Q: An aspartate sits in a loop of this target, the putative sporulation transcription regulator WhiA from Actinomycetes, facing an antibody Fv. How do substitutions in the antibody change their fit?

The target sequence is: MQRALEILGDDVPDHLRVAGDLRMAHKQASLEELGALAQPPMTKDAVAGRIRRLLAMADKRAGELGVPDTEAVISADLLDD

The starting antibody is: VH: QVQLVQSGAEVKKPGSSVKVSCKASGGTLKFYIISWVRQAPGQGLEWMGWILFLNKKTNYAQKFQGRVIITADESSNTAYMELNSLKSEDTAVYYCAKVKLISSISSSSIRLTALSIWGQGTMVTVSS VL: DIVLTQTPLSLPVSLGDQASISCRSSQSLVDSDGDNMLHWYLQKPGQSPKLLIYKVSDRASGVPDRFSGSGSGTDFTLKISRVEAEDLGVYFCSQSLNPDNWTFGAGTKLELK

Co-folded model of the target and the binder:
């Protein structure tokens, strides 16, 4: 997640940034716990979907810029699936 | 939140050169495109060129081609704009700004949109 | 070069008024993805420009919803539903259709009557 937010910077859509910031603030939380911490609260699946889209955006941006693959970052963020 | 901090005001003679710095705080410029824009006193905005930090690729406005050099130093997190052969008409406030990037649906190309983060500006006065 | 023509150049208002600023382009600003590459900035006295709206209608982070943008092709409009004192300054439109040929409108000064 950290590398994804560095690659995208302020180009992250606000609704995806909320999910990314929650993950960064609560690195050990499950996806269900992150959903409960959101305001308004979100389901596990809604949080997972937003995180997945954010990481996919970062991966696409990395490819467009010629940066090395972010695949390991994506896998680590979704381990508690 | 990245902030762009520019070097101080400069007074220059005609025929000389100026080099303005633009340093980021609160984040890296590594993945950014930095654009340079100037504003003469009481006038509008004029785009000069941009640089992609990662690979140092530049693009210059035709008006400034051959007079402007835009560079980036990743280790100091700083962009530079050098304007050569100064004339009185180059008296302006010079801004650096981060380009907001979006993906393309129809290609693997990146698209440049607006200037989302601006430096505070650097006044350059050219007088004899 | 793509010429952007803003009207009016000066717009006197009272606080609480609705304001409307036009930007007309000498050519279409629609890119290959179908987006209109037209953006709006506010420059307050003594400050750098700040991004308000990009791609016609997308508000930048932290920009109040009293700012709205509309238009397509060559004709674009910025609206302020209820002018506040902090909205006073010069509004610029700009285009980024071609990455090597960015241009700006001459500006519209929003000022008190």
């Amino acid at each position: 997640m950290q590398r994804a937010l560095e690659i995208l910077g302020d180009d992250v859509p606000d609704h995806l940034r909320v999910a990314g910031d929650l993950r960064m603030a609560h690195k050990q939380a499950s996806l269900e716990e992150l959903g409960a911490l959101a305001q308004p609260p979100m389901t596990k699946d809604a949080v997972a979907g937003r995180i997945r889209r954010l990481l996919a955006m970062a991966d696409k941006r990395a490819g467009e810029l010629g940066v090395p693959d972010t695949e390991a970052v994506i896998s680590a963020d979704l381990l508690d699936d | 939140q990245v902030q762009l901090v520019q070097s101080g005001a400069e007074v220059k003679k005609p025929g000389s050169s100026v080099k303005v710095s633009c340093k980021a705080s609160g984040g890296t410029l590594k993945f950014y495109i930095i654009s340079w824009v100037r504003q003469a006193p009481g006038q509008g905005l004029e785009w000069m060129g941009w640089i992609l930090f990662l690979n140092k690729k530049t693009n210059y406005a035709q008006k400034f081609q051959g007079r402007v050099i835009i560079t980036a130093d990743e280790s100091s997190n700083t962009a530079y704009m050098e304007l050569n052969s100064l004339k009185s008409e180059d008296t302006a406030v010079y801004y650096c700004a981060k380009v907001k990037l979006i993906s393309s649906i129809s290609s693997s190309s990146i698209r440049l949109t607006a200037l989302s983060i601006w430096g505070q500006g650097t006044m350059v006065t050219v007088s004899s | 070069d793509i010429v952007l023509t803003q009207t009016p150049l000066s717009l006197p208002v009272s606080l609480g008024d609705q304001a409307s600023i036009s930007c007309r382009s000498s050519q279409s600003l629609v890119d290959s993805d179908g987006d209109n590459m037209l953006h709006w900035y506010l420059q307050k006295p003594g400050q750098s420009p700040k991004l308000l709206i990009y791609k016609v209608s997308d508000r930048a982070s932290g920009v109040p919803d009293r700012f709205s943008g509309s238009g397509s092709g060559t004709d674009f409009t910025l609206k302020i539903s209820r002018v506040e004192a902090e909205d006073l300054g010069v509004y610029f439109c700009s285009q980024s259709l071609n990455p090597d040929n960015w241009t700006f409108g001459a500006g519209t000064k929003l000022e008190l009557k």

A: The structures and outcomes here all come from computation, and no affinity is measured. HC and LC mark the antibody's heavy and light chains, each numbered sequentially. Every candidate is compared with the baseline, the best design so far.

Q: HC Ser116, in CDR-H3, hydrogen-bonds to that aspartate, target Asp10. What does Ser116His do?

A: Predicted affinity is far lower, and no reliable pose emerges. The ring may be too bulky to replace a small hydroxyl.

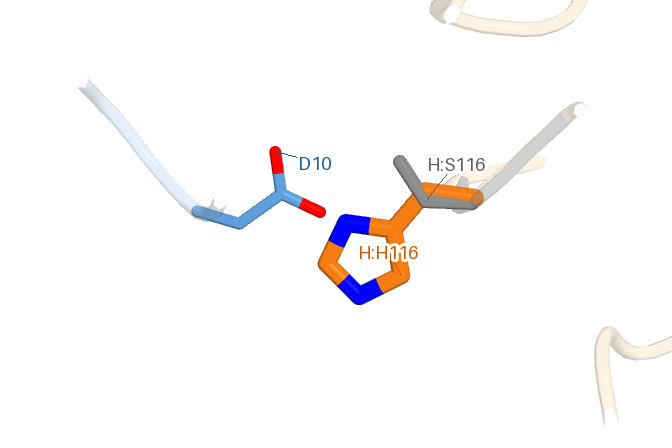
HC Ser116His is overlaid on the earlier pose by target Asp10, with the old side chain gray, the new orange and target residues blue. Here and below, any dashes link polar atoms that lie close in one sampled model; only those that persist from model to model count as bonds in the text.

Q: In CDR-H1, HC Phe31 lies against target Glu6, Ile7, Leu65 and Val67. How does Phe31Asn fare?

A: The calculation disfavors it and leaves the binding geometry uncertain. A small amide probably covers this largely hydrophobic patch poorly.

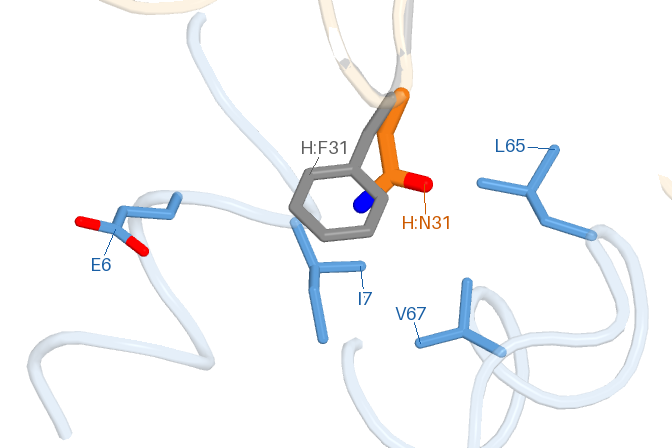
HC Phe31Asn is overlaid on the earlier pose near target Glu6, Ile7, Leu65 and Val67.

Q: HC Ser107, in CDR-H3, only grazes target Lys60. What about Ser107Thr?

A: Predicted affinity is much lower, with no dependable pose. So faint a contact does not explain the loss.

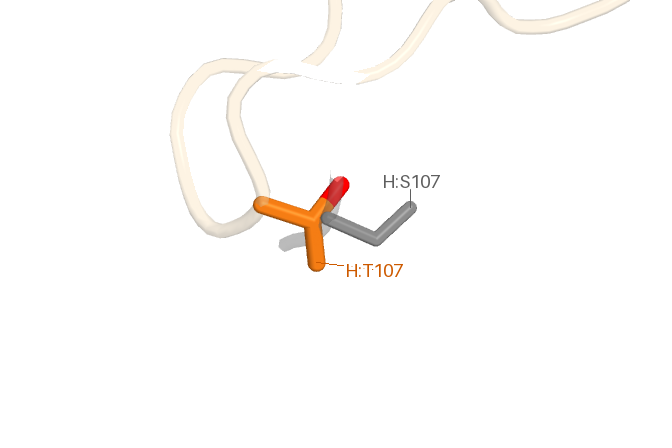
HC Ser107Thr is shown with no target residue close enough to draw.

Q: HC Leu101, also in CDR-H3, rests on target Arg61, and its backbone hydrogen-bonds to target Asp11 and Arg61. And Leu101Lys?

A: It is strongly disfavored by the calculation, which cannot place it with confidence. A positive charge beside target Arg61 may be repelled.

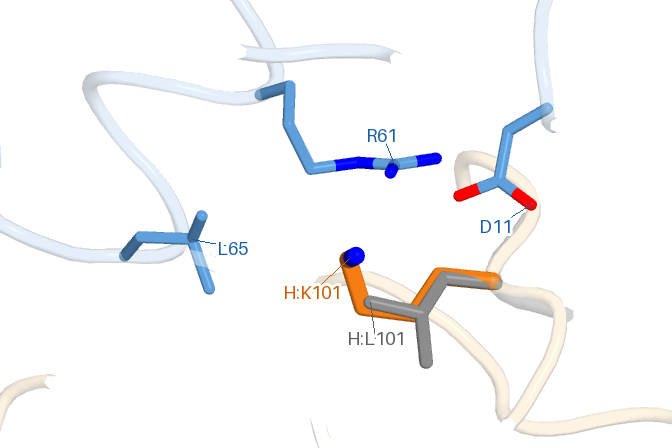
HC Leu101Lys is overlaid on the earlier pose near target Asp11, Arg61 and Leu65.

Q: Nearby, HC Ser103 touches target Lys60 and hydrogen-bonds to target Glu64. What follows from Ser103Arg?

A: Far lower predicted affinity, and no settled pose. Arginine could in principle pair with the glutamate, but may crowd this helix, which also carries positive charges.

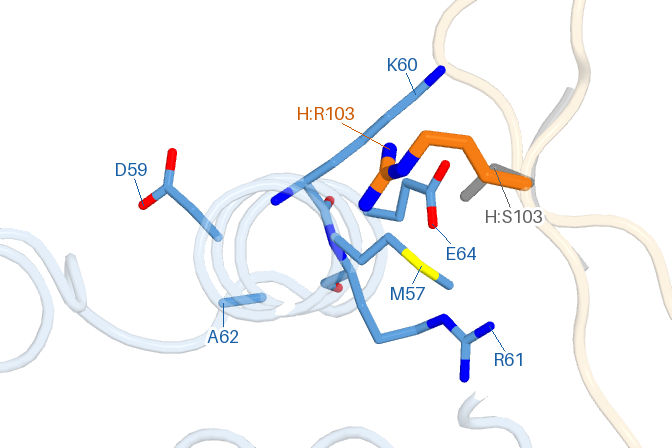
HC Ser103Arg is overlaid on the earlier pose near target Lys60, Arg61 and Glu64.

Q: HC Tyr32, in CDR-H1, leans on target Gly9. How does Tyr32Gln compare?

A: Predicted affinity is higher, and this candidate becomes the baseline. The glutamine hydrogen-bonds to the backbone of target Glu6 and Ile7, probably anchoring a helix end better than the ring does. HC Thr28 also reaches target Glu6, and the HC Ser104 backbone bonds to target Glu64, although HC Phe31 leaves target Leu65 and HC Leu101 stops packing against target Arg61.

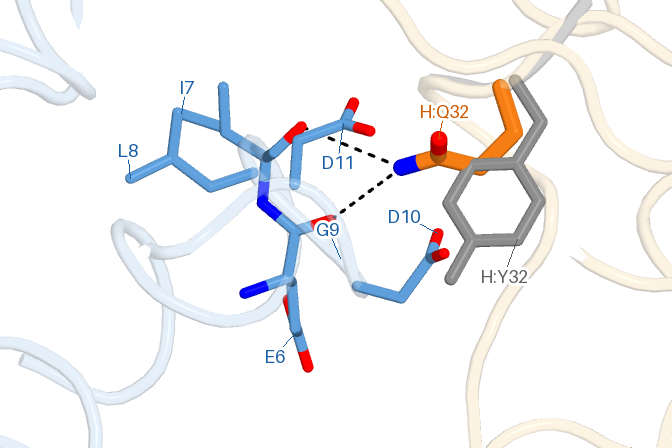
HC Tyr32Gln is shown with target Glu6 through Asp11.

Q: With HC Gln32 in place, what does Ser103Val do to the HC serine that meets target Lys60 and Glu64?

A: The calculation heavily disfavors it and gives no trustworthy pose. Since arginine also fares badly, the position may need something small and polar.

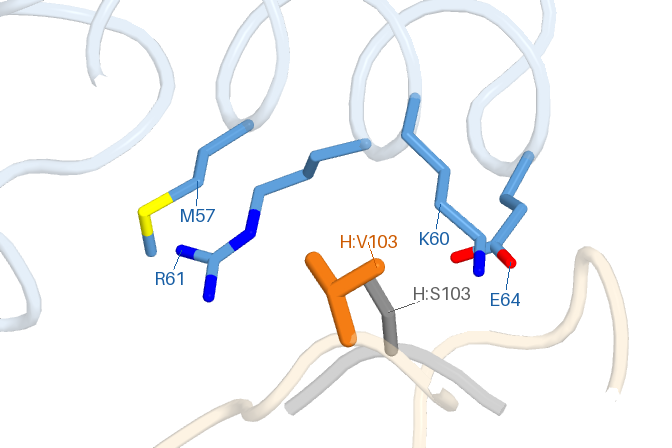
HC Ser103Val is shown with target Met57, Lys60, Arg61 and Glu64.

Q: HC Phe31 now contacts target Arg3, Glu6, Ile7 and Val67. How does Phe31Ile do?

A: Predicted affinity is much lower, and the pose is unresolved. Taken with asparagine, this suggests that the broad aromatic face matters, beyond hydrophobicity alone.

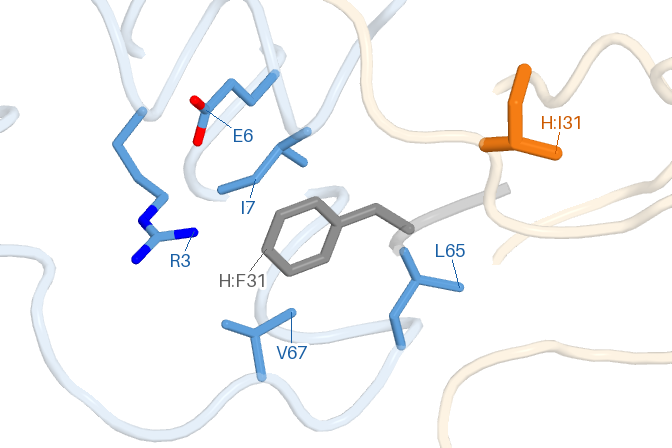
HC Phe31Ile is overlaid on the earlier pose near target Arg3, Glu6, Ile7, Leu65 and Val67.

Q: In this baseline, HC Lys100 of CDR-H3 forms a salt bridge with target Asp11. What about Lys100Arg?

A: Predicted affinity is about the same, so lysine stays. Arginine lies against target Asp11 without the salt bridge, perhaps compensating by keeping a positive charge near the acidic loop.

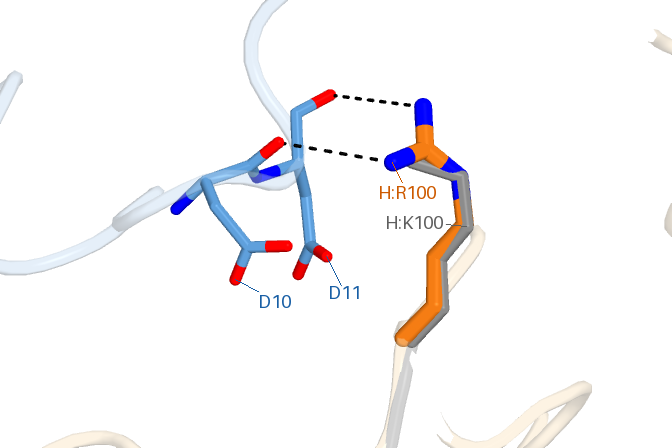
HC Lys100Arg is shown with target Asp10 and Asp11.

Q: HC Leu101 still bonds through its backbone to target Asp11 and Arg61. And Leu101Thr?

A: This substitution is disfavored by the calculation. Threonine keeps those bonds and adds side-chain hydrogen bonds to both residues, but HC Ser104 loses its backbone bond to target Lys60, and HC Ile110 leaves target Arg61. The new bonds may come at the expense of the wider loop's fit.

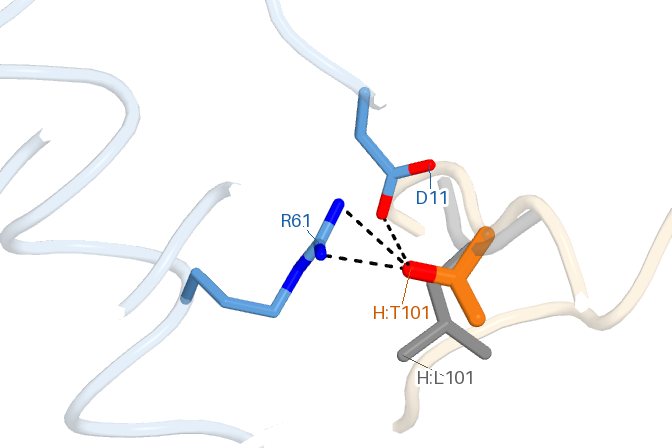
HC Leu101Thr is shown with target Asp11 and Arg61.

Q: What happens with Lys100Phe, replacing the HC lysine paired with target Asp11?

A: Predicted affinity is far lower. The ring sits against target Asp11 with no charge to offer, which probably suits the acidic loop poorly. Contacts shift elsewhere too: HC Phe31 and Ile110 reach target Leu65, but HC Phe31 leaves target Arg3, and HC Gln32 loses its bond to target Glu6.

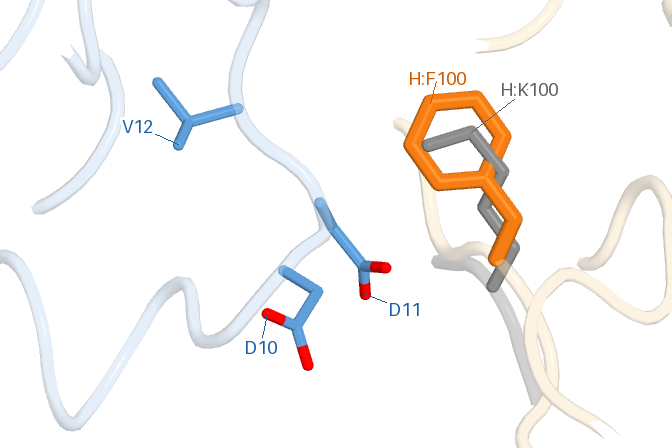
HC Lys100Phe is shown with target Asp10, Asp11 and Val12.

Q: In CDR-H2, HC Leu54 covers target Leu65 and Val67. How does Leu54Tyr fare?

A: The calculation disfavors it. Tyrosine keeps target Val67 but trades Leu65 for Pro68, suggesting that the rigid ring fits the original spot poorly. HC Ile110 picks up target Leu65, while HC Phe31 loses target Arg3 and LC Ser61 loses a hydrogen bond to target Asp14.

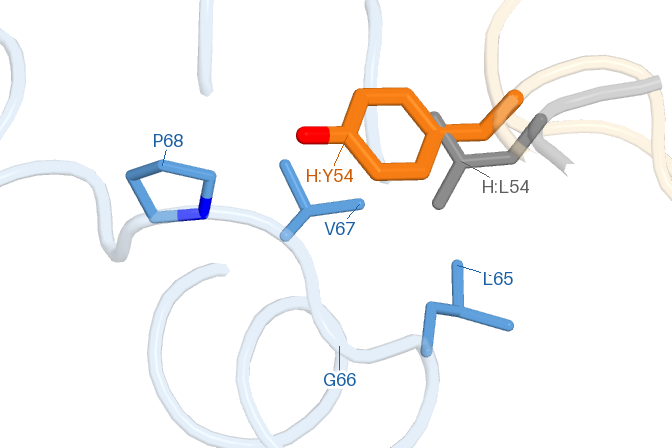
HC Leu54Tyr is shown with target Leu65 through Pro68.

Q: HC Ile110, in CDR-H3, sits against target Arg61 and Glu64. What does Ile110Pro do?

A: It is favored by the calculation and joins HC Gln32 in the baseline. Proline contacts target Glu64 and Leu65, and HC Leu101 settles back onto target Arg61. Its ring may steady the loop against this helix, apparently outweighing the loss of HC Lys100's salt bridge to target Asp11 and HC Ser103's hydrogen bond to target Glu64.

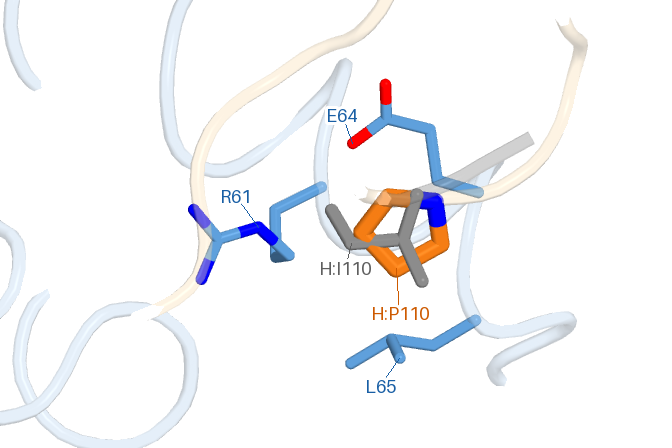
HC Ile110Pro is shown with target Arg61, Glu64 and Leu65.

Q: HC Leu54 still touches target Leu65 and Val67. What about Leu54Met?

A: Predicted affinity is essentially unchanged, and leucine is retained. Methionine keeps both contacts, so a flexible hydrophobic chain seems to serve equally well.

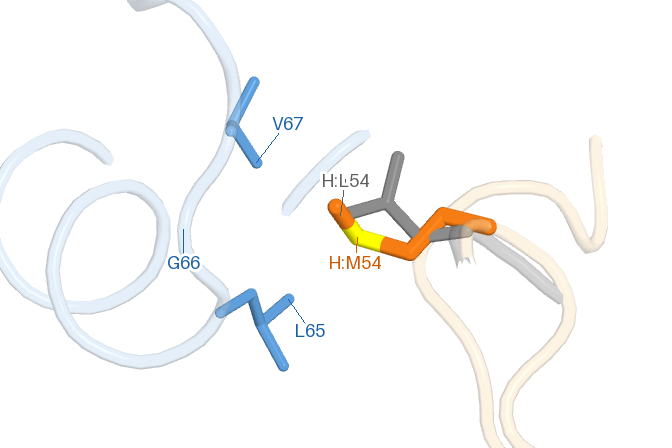
HC Leu54Met is shown with target Leu65, Gly66 and Val67.

Q: HC Lys98, in CDR-H3, lies against target Asp10 and forms salt bridges with it and target Asp11. And Lys98Met?

A: Much lower predicted affinity results, without a convincing pose. Methionine has a similar shape but is neutral, which points to the charge as the likely requirement.

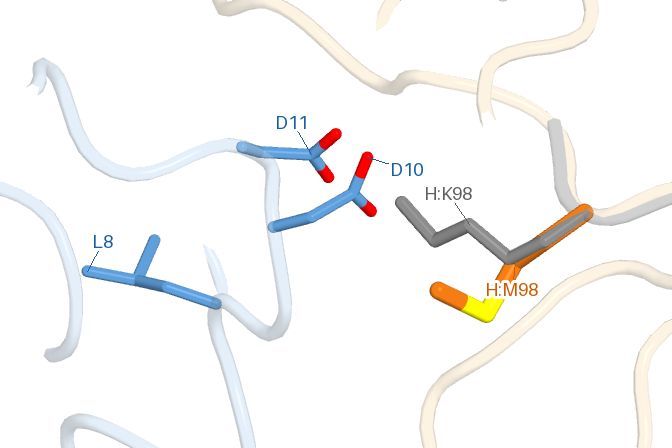
HC Lys98Met is overlaid on the earlier pose near target Leu8, Asp10 and Asp11.

Q: HC Gln32 hydrogen-bonds to the backbone of target Glu6 and Ile7. How does Gln32Ser compare?

A: The calculation strongly disfavors it, and its placement is uncertain. Serine is polar too, but probably too short to reach that backbone.

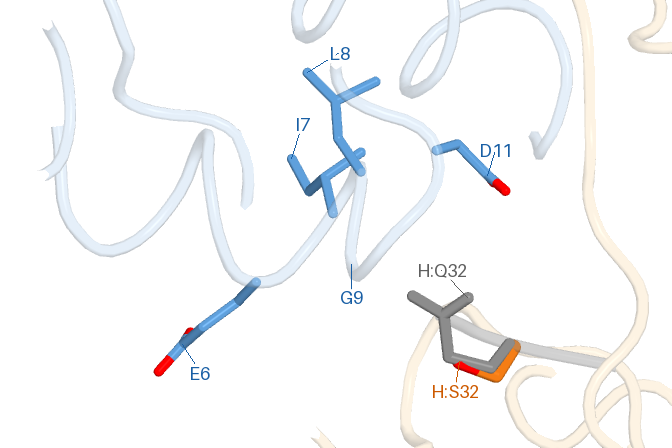
HC Gln32Ser is overlaid on the earlier pose near target Glu6, Ile7, Leu8, Gly9 and Asp11.

Q: Which design comes out best overall?

A: The one carrying HC Tyr32Gln/Ile110Pro. Its predicted affinity is far higher than at the start, though the modelled interface is only moderately certain.

Its sequence is: VH: QVQLVQSGAEVKKPGSSVKVSCKASGGTLKFQIISWVRQAPGQGLEWMGWILFLNKKTNYAQKFQGRVIITADESSNTAYMELNSLKSEDTAVYYCAKVKLISSISSSSPRLTALSIWGQGTMVTVSS VL: DIVLTQTPLSLPVSLGDQASISCRSSQSLVDSDGDNMLHWYLQKPGQSPKLLIYKVSDRASGVPDRFSGSGSGTDFTLKISRVEAEDLGVYFCSQSLNPDNWTFGAGTKLELK

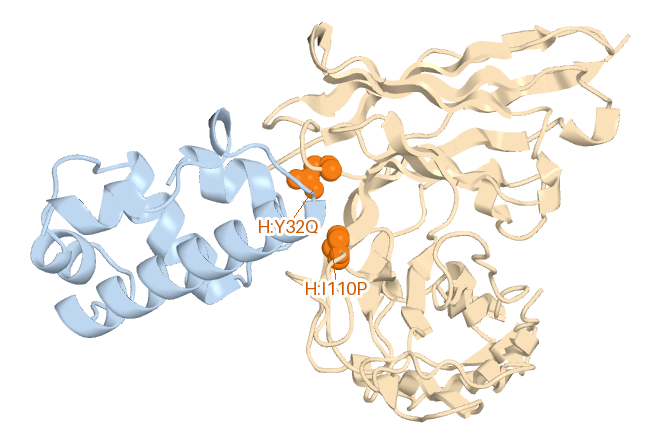
The final complex has the target pale blue, the antibody pale orange and the substituted side chains as orange spheres.

Q: So what does this target want from a binder?

A: At the acidic loop of target Asp10 and Asp11, the predictions favor lysine at HC 98, lysine or arginine at HC 100 and a small serine at HC 116. At the helix end bearing target Glu6 and Ile7, they favor an aromatic phenylalanine at HC 31 and, at HC 32, a glutamine long enough to bond to the backbone. Along target Lys60 to Val67, they favor leucine at HC 101, serine at HC 103, proline at HC 110 and leucine or methionine at HC 54.

The predictions argue against removing the positive charges facing the acidic loop, enlarging the serines at HC 103, 107 or 116, placing tyrosine at HC 54, or trading HC Leu101 for a polar or charged side chain, even one that adds hydrogen bonds.